Designing an antibody Fv against a RimI-like acetylase

A histidine sits at the end of a helix on our target, a ribosomal protein S18 acetylase RimI-like enzyme. Its ring can donate or accept hydrogen bonds and offers a flat face for packing. Our binder is an antibody Fv. Nothing here is measured in an experiment: the structures and the effects on binding are all computational predictions.

Target sequence: MTIMAPLGYELAAGIPSVDDYVRLRVAAGLGGRTQEAAAAGLPNTWFGVLVAHQKEVVGMGRIIGDGGCFFQIVDMAVDPRHQGKGLGQCIMRALVEHLKAHAPDSAYISLIAVRRAQSLYERFGFRPTRGLGMSLDLS

Starting Fv: VH: QVQLVQSGAEVKKPGASVKVSCKAFGYTFTSHDIHWVRQAPGQGLEWVGWISPNTGKTNYAQKFQGRVTMTRDTSISTAYMELSRLRSDDTAVYYCARFVRPGLAFDIWGQGTMVTVSS VL: DIQMTQSPSSVSASVGDRVTIACRASESILSMLNWYQQRPGKAPQLLIYAASRLQSGVPSRFSGSGSGTDFTLTINSLQPEDFATYYCQQYNFNIVTFGGGTKLEIK

The two are predicted to dock like this:
Amino acid sequence: MTIMAPLGYELAAGIPSVDDYVRLRVAAGLGGRTQEAAAAGLPNTWFGVLVAHQKEVVGMGRIIGDGGCFFQIVDMAVDPRHQGKGLGQCIMRALVEHLKAHAPDSAYISLIAVRRAQSLYERFGFRPTRGLGMSLDLS
Amino acid sequence: QVQLVQSGAEVKKPGASVKVSCKAFGYTFTSHDIHWVRQAPGQGLEWVGWISPNTGKTNYAQKFQGRVTMTRDTSISTAYMELSRLRSDDTAVYYCARFVRPGLAFDIWGQGTMVTVSS
Amino acid sequence: DIQMTQSPSSVSASVGDRVTIACRASESILSMLNWYQQRPGKAPQLLIYAASRLQSGVPSRFSGSGSGTDFTLTINSLQPEDFATYYCQQYNFNIVTFGGGTKLEIK
Repeated sequence: MTIMAPLGYELAAGIPSVDDYVRLRVAAGLGGRTQEAAAAGLPNTWFGVLVAHQKEVVGMGRIIGDGGCFFQIVDMAVDPRHQGKGLGQCIMRALVEHLKAHAPDSAYISLIAVRRAQSLYERFGFRPTRGLGMSLDLS
Repeated sequence: QVQLVQSGAEVKKPGASVKVSCKAFGYTFTSHDIHWVRQAPGQGLEWVGWISPNTGKTNYAQKFQGRVTMTRDTSISTAYMELSRLRSDDTAVYYCARFVRPGLAFDIWGQGTMVTVSS
Repeated sequence: DIQMTQSPSSVSASVGDRVTIACRASESILSMLNWYQQRPGKAPQLLIYAASRLQSGVPSRFSGSGSGTDFTLTINSLQPEDFATYYCQQYNFNIVTFGGGTKLEIK
């Protein structure tokens, strides 16, 4: 199955550079990560997808996980100047197709959805969990 | 200690089939895709396809669609590539290679299996 | 499918020379370009992954650079054991292609 980016955009498998990662998180309103945290975490990506416009990375998405039991989609981000053009959908399609091909049958796949992206994720079969999502802030 | 060990050389006639094996040692076989790459004498590397040992799913280069079948037996950590309806231009060394996610690259290669197709 | 074009197809150089080998992709692969060394009669060995990262055990005289469509492999201070053929490779969405190879011959 061929996954195509909208005209003018290039979709590729890959992990963002630390600089692109931090920039895109901030630009997309996901909050920052320190350079040190990004440098430590990005190499542990199970699978990543990038979107470029005129050689600039303007979109990303990542899967982290143990390769077997648990996977999480994280860092779904599109530069605001390029939103509303289907980039999030093509990133999600690429991530989900990779999970279908490579994740074991009993894998649990999750994400934390911001409200404005809920309908995007639901198109790919994500539903609210039965359990309560919980988080910890280490400040 | 991590290695891929392939089956021995094969001599086949046109129209026959060949099945090459690739046994994995020293790592969790189901954690890495296996790719097959061939090299005709004096020529470059040509990708044939891959198999996920985890799911059994495959993807083949368009050139080989309909003639190649990749399988695996997880109980003995072995991947297989079968090429049918052989012709003389299928003469090549066939390699298996382990796929790794840093770089989306091949870090460990089998020693190669020479397949000679001649009348 | 993405086509990978290597140049030159062969190069002759002396021990101690600096050699540069190019690889061009027909469309952007961002930084996901890998380099392999194949010595005569041997399987390929990974040298460089993700355009510029050295594989463990690879001498520092090897380096890679580039992004998008244009990539280079550089060998500083060529050694006799570097006589080999070099291939670039990309993976994009379950499809792999290799460059045509560059044969490095020692004068």

The prefixes H: and L: mark the antibody's heavy and light chains, and residues without a prefix, such as that histidine, His102, belong to the target. Numbering runs sequentially along each chain and follows no antibody scheme. Each variant is made from, and compared with, the best design so far, which we call the incumbent.

Problem. H:D33L replaces an aspartate in CDR-H1 with leucine, similar in shape but nonpolar. What happens?

Solution. Computed binding goes down sharply, and the starting design remains the incumbent. H:Asp33 hydrogen bonds to His102, which a leucine side chain cannot do. The variant has no reliably modelled pose, so blaming the lost bond is an inference.

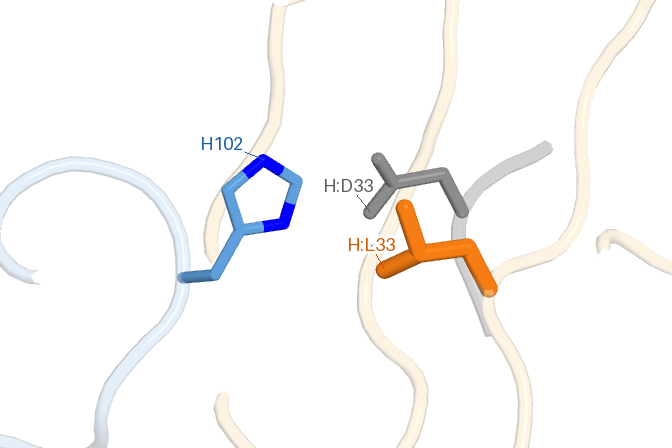
H:D33L beside His102, with the old side chain in gray, the new one in orange and the target's residues in blue. In every panel, a dashed line is a polar contact in that particular model; the discussion ignores those that don't recur across predictions.

Problem. What does H:A105L do, enlarging a small hydrophobic side chain in CDR-H3?

Solution. It raises computed binding, and this variant becomes the incumbent. Neither the alanine nor the leucine keeps in contact with the target, but their neighbours change: H:Arg101 gains a hydrogen bond to His102, and H:Pro102 comes to rest against Ile15 and Pro43. The leucine may act indirectly, supporting a loop shape that presents these residues better.

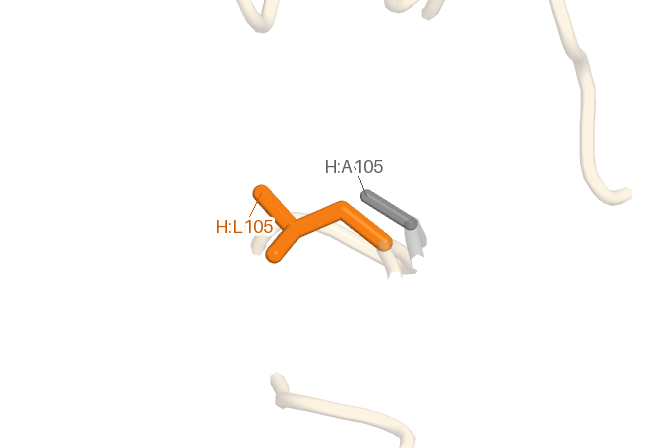
H:A105L, with no target residue near enough to be drawn.

Problem. In CDR-H2, H:N54H exchanges an amide for an imidazole ring. How does one polar group compare with the other?

Solution. With histidine, computed binding falls a long way, so we keep the asparagine. In the incumbent, H:Asn54 hydrogen bonds to the backbone of Gly67, in a target loop. The bulkier ring may be unable to match that geometry, though the variant's structure is too uncertain to tell.

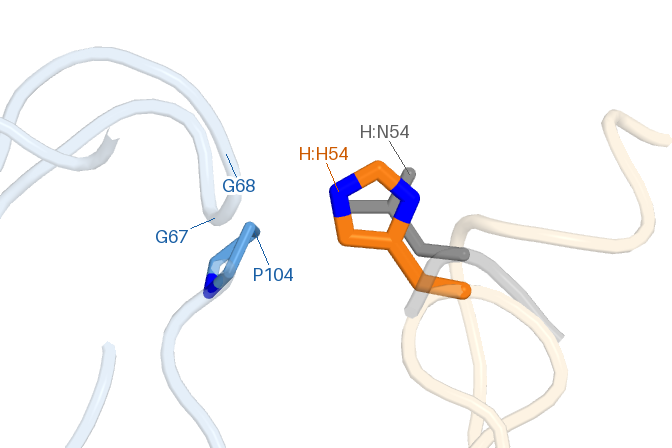
H:N54H with the target's Gly67, Gly68 and Pro104.

Problem. Suppose we put a small polar residue in CDR-H1, with H:D33T. Which way does the prediction move?

Solution. Computed binding moves far down, and the incumbent stands. No dependable pose emerges for this variant. Threonine can form hydrogen bonds, but it is neutral and shorter in reach than aspartate, which suggests that polarity alone is not enough opposite His102.

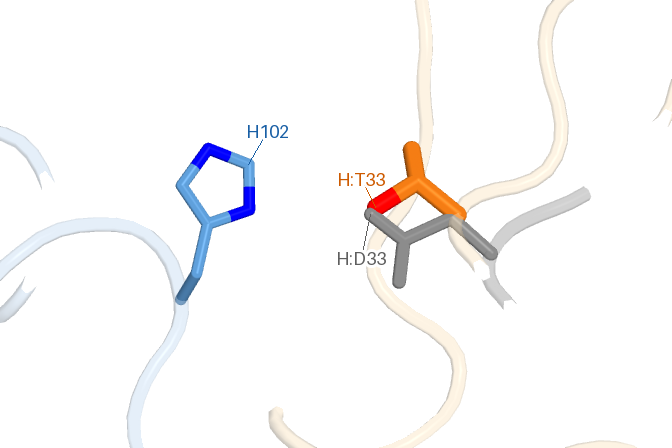
H:D33T next to the target's His102.

Problem. H:S52V trades a serine in CDR-H2 for a branched, nonpolar side chain. What would you expect?

Solution. Computed binding goes up by a large margin, and the mutation is carried forward alongside H:A105L. The serine makes no lasting contact with the target, whereas H:Val52 lies against His102. Valine plausibly fills a space beside the ring that serine leaves open.

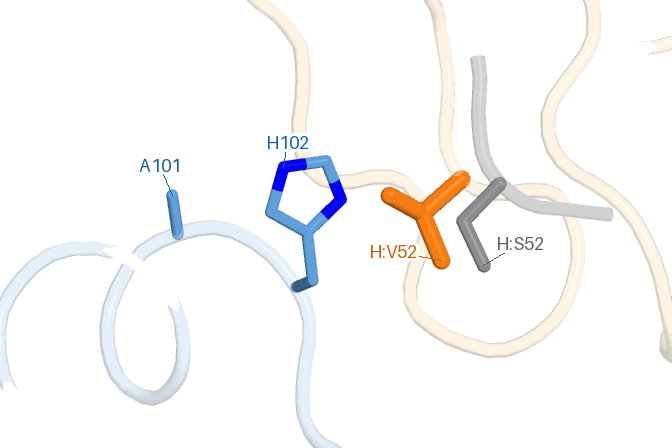
H:S52V with the target's Ala101 and His102.

Problem. H:V52T keeps that branched shape while turning a methyl group into a hydroxyl. What follows?

Solution. Computed binding is essentially unchanged, and valine stays. H:Thr52 hydrogen bonds to His102 where valine packs against it, and elsewhere L:Leu30 picks up a contact with the target's Ala52. Either way of meeting the histidine seems to serve, so the compact shape these residues share may matter more than their polarity.

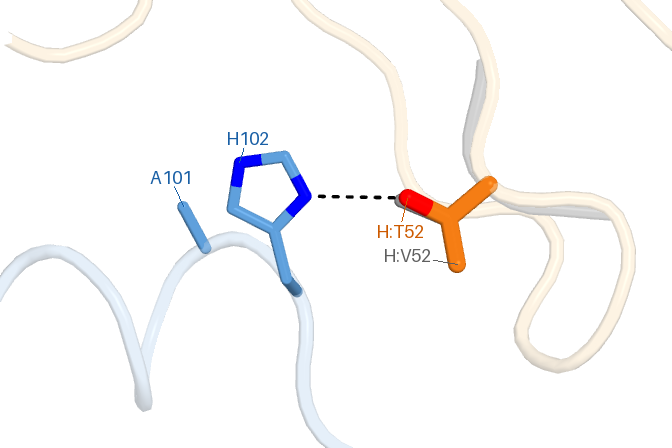
H:V52T beside Ala101 and His102 of the target.

Problem. What if a proline in CDR-H3 becomes a long, positively charged lysine, as in H:P102K?

Solution. There is a steep drop in computed binding, and the proline is retained. In the incumbent, H:Pro102 nestles against Ile15, Pro43 and Thr45, all in target loops. The lysine variant cannot be placed with confidence, but a flexible, charged chain is probably a poor substitute for a compact ring on this largely nonpolar patch.

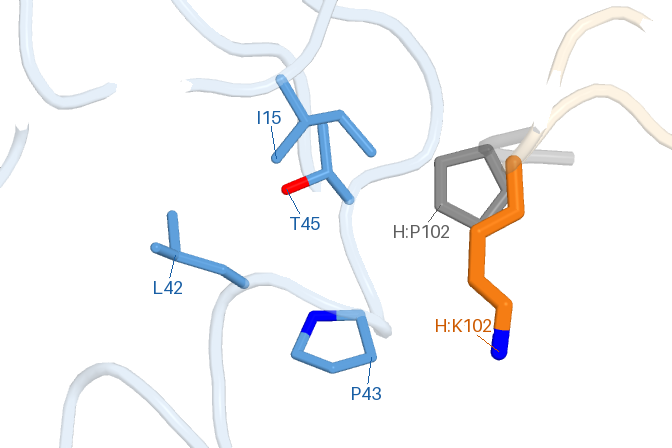
H:P102K among the target's Ile15, Leu42, Pro43 and Thr45.

Problem. Turn to CDR-L1, where L:M32Q swaps methionine for a polar residue of similar length. How does it fare?

Solution. Computed binding rises, making this variant the incumbent. L:Met32 touches Gly14, while L:Gln32 leans on Ala13, in a target strand. L:Leu30 also gains a contact with the target's Ala52, although L:Tyr91 gives up a hydrogen bond to His98. The light chain may sit better against the strands. No hydrogen bond from the glutamine to the target appears, so we cannot credit one.

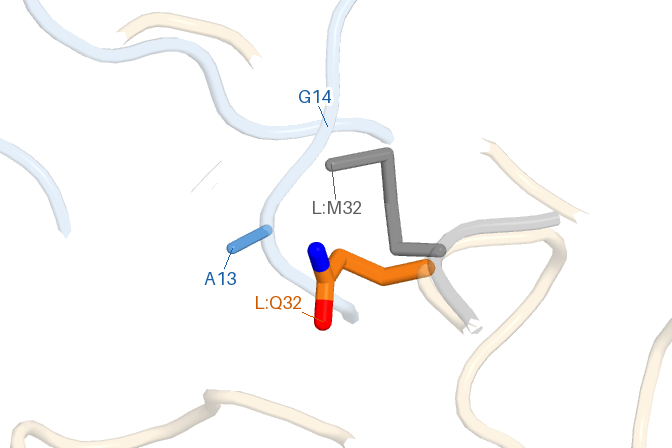
L:M32Q with the target's Ala13 and Gly14.

Problem. L:N92A trims an asparagine in CDR-L3 back to a methyl group. What is the effect?

Solution. Computed binding goes down, and the incumbent holds. L:Asn92 packs against Ala12 and hydrogen bonds to the backbone of Ala13, and alanine does neither. The neighbouring L:Phe93 now reaches Ala12, but that packing apparently does not make up for the amide's hold on the strand.

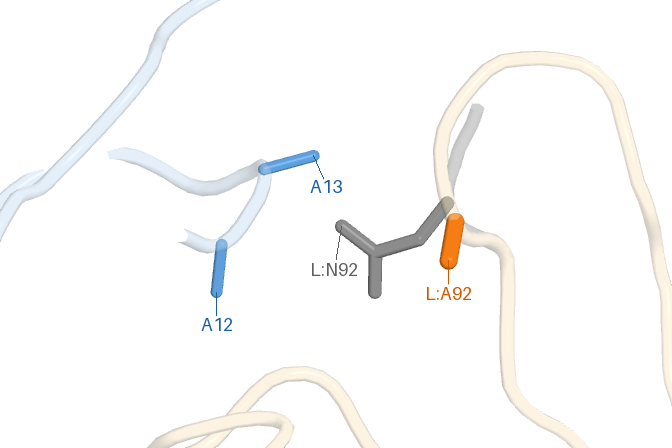
L:N92A alongside the target's Ala12 and Ala13.

Problem. L:S28R puts a positive charge in place of a CDR-L1 serine. Up, down or level?

Solution. Computed binding is down, and by a lot, so serine stays. L:Ser28 both touches Glu10 and hydrogen bonds to it. Arginine keeps the packing and forms a salt bridge with Glu10, which looks attractive in isolation. Elsewhere, however, L:Tyr91 loses a hydrogen bond to His102, H:Leu104 shifts from Phe47 to Ala13, L:Gln32 slips from Ala13 to Gly14, and L:Phe93 gains Ala12. Making room for the long side chain may disturb the wider interface by more than the salt bridge repays.

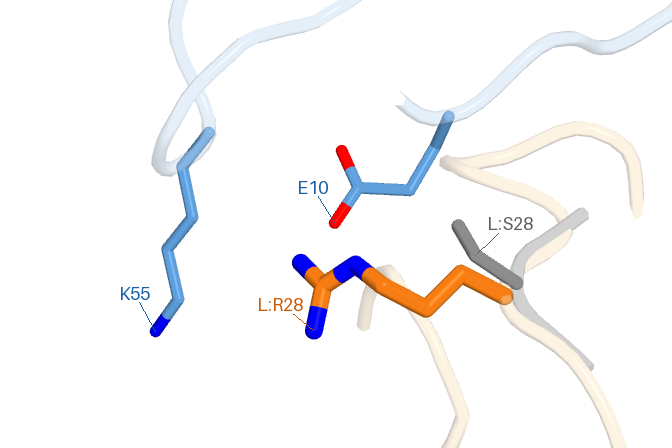
L:S28R with the target's Glu10 and Lys55.

Problem. Back in CDR-H1, what do an aromatic ring and a hydroxyl bring in H:D33Y?

Solution. They bring a large fall in computed binding, and the variant is set aside. Its pose is unresolved, but tyrosine may be too big for the place where aspartate meets His102. Since leucine and threonine also fare badly, the simplest reading is that this position calls for a short, acidic hydrogen bond acceptor.

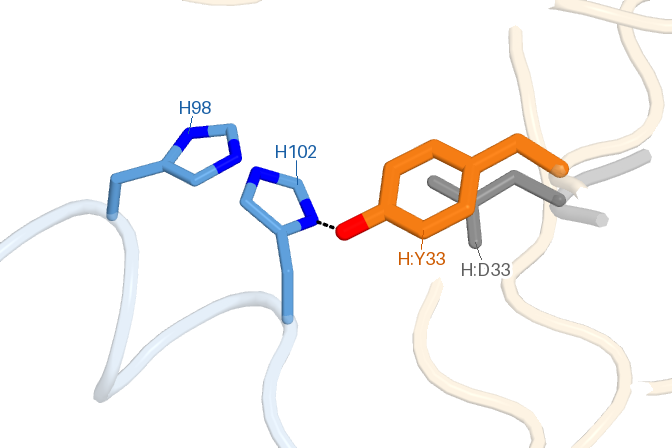
H:D33Y near the target's His98 and His102.

Problem. H:V52L lengthens a hydrophobic CDR-H2 side chain by one carbon. What does the prediction make of that?

Solution. Computed binding drops heavily, leaving valine in place. Leucine still packs against His102, but H:Lys57 loses its salt bridge to Asp105, and L:Gln32 and L:Asn92 lose their packing against Ala13 and Ala12 respectively. New contacts from L:Phe93 to Ala12, Phe47 and Ala94 do not offset this. The extra bulk perhaps nudges the whole Fv out of position. Taken with serine and threonine, the result suggests a space sized for a small side chain branched at its beta carbon.

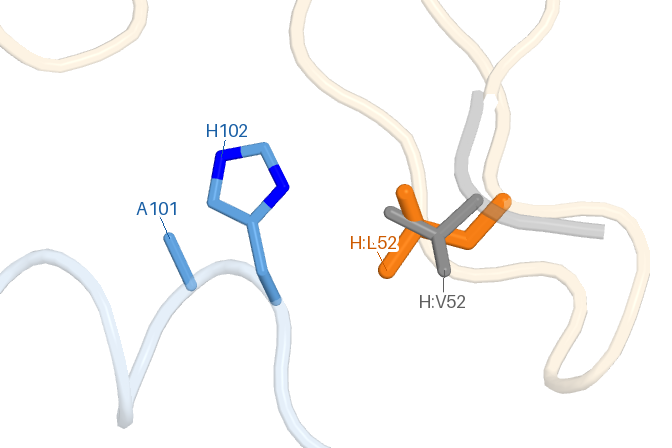
H:V52L with Ala101 and His102 of the target.

Problem. What happens in CDR-H3 when H:P102G removes the side chain altogether?

Solution. The mutation sends computed binding far down and is not kept. Glycine has no ring to lay against Ile15, Pro43 and Thr45, and it loosens the backbone. Without a trustworthy pose we cannot separate these effects, but glycine and lysine together suggest that proline's shape, its rigidity or both are needed.

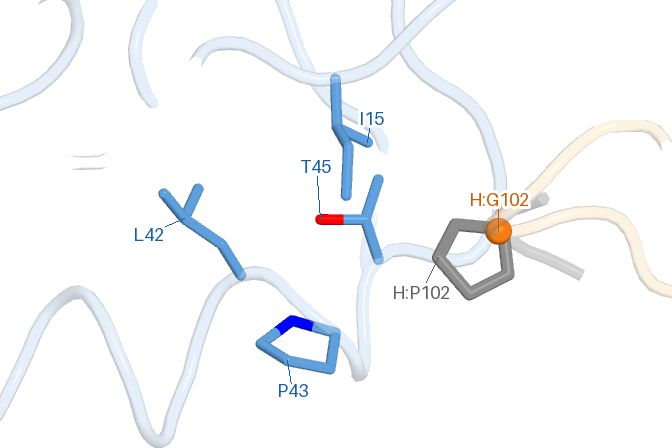
H:P102G with the target's Ile15, Leu42, Pro43 and Thr45.

Problem. And how does CDR-L1 take a negative charge, introduced by L:S28E?

Solution. Computed binding declines steeply, and the incumbent is unchanged. The new glutamate still touches Glu10, but the hydrogen bond is gone. Packing is also lost between H:Leu104 and Phe47, L:Leu30 and Ala52, and L:Gln32 and Ala13. Repulsion between the acids may contribute, yet arginine does badly too, so excess length is a plausible common cause.

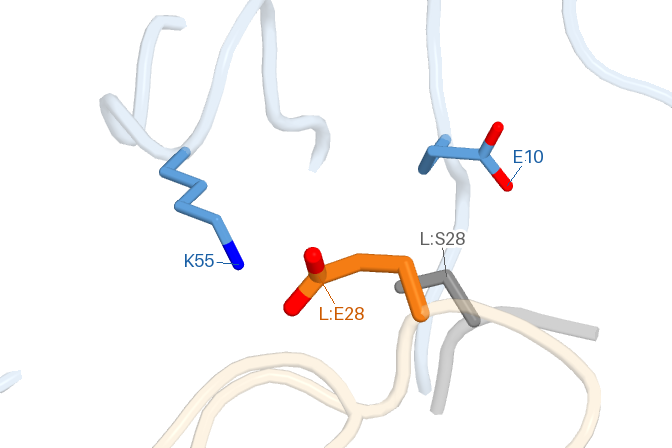
L:S28E beside the target's Glu10 and Lys55.

The best design overall carries H:S52V/H:A105L/L:M32Q. Its computed binding is far above that of the starting Fv, and its interface is predicted with confidence.

Final Fv: VH: QVQLVQSGAEVKKPGASVKVSCKAFGYTFTSHDIHWVRQAPGQGLEWVGWIVPNTGKTNYAQKFQGRVTMTRDTSISTAYMELSRLRSDDTAVYYCARFVRPGLLFDIWGQGTMVTVSS VL: DIQMTQSPSSVSASVGDRVTIACRASESILSQLNWYQQRPGKAPQLLIYAASRLQSGVPSRFSGSGSGTDFTLTINSLQPEDFATYYCQQYNFNIVTFGGGTKLEIK

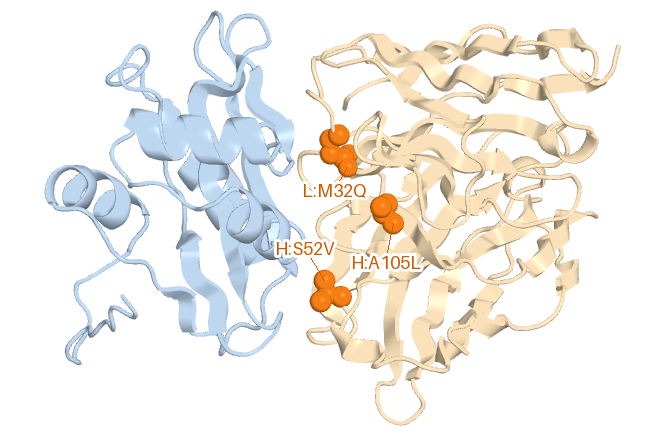
The whole final complex, with the target in pale blue, the binder in pale orange and the side chains that differ from the start as orange spheres.

So what does this target want from a binder? The predictions favor surrounding His102 and nearby His98 with closely fitted partners. H:Asp33, H:Arg101, L:Tyr91 and L:Asn94 supply hydrogen bonds there, while H:Trp50 and H:Val52 supply packing. Of these, only positions H:33 and H:52 are varied: the first prefers aspartate, and the second a small beta-branched residue, either valine or threonine.

In CDR-H3, the predictions favor H:Pro102 against the patch of Ile15, Pro43 and Thr45, with H:Leu105 as a likely indirect support. Along the strand from Glu10 to Ala13, they favor neutral polar residues: a small L:Ser28 at Glu10, L:Gln32 against Ala13, and L:Asn92 bonding to the backbone.

They argue against neutral replacements for H:Asp33, histidine in place of H:Asn54, extra length at H:52, giving up the proline, trimming L:Asn92, and long charged residues of either sign at L:28. A promising local contact, even a salt bridge, has to be weighed against what happens to the rest of the modelled interface.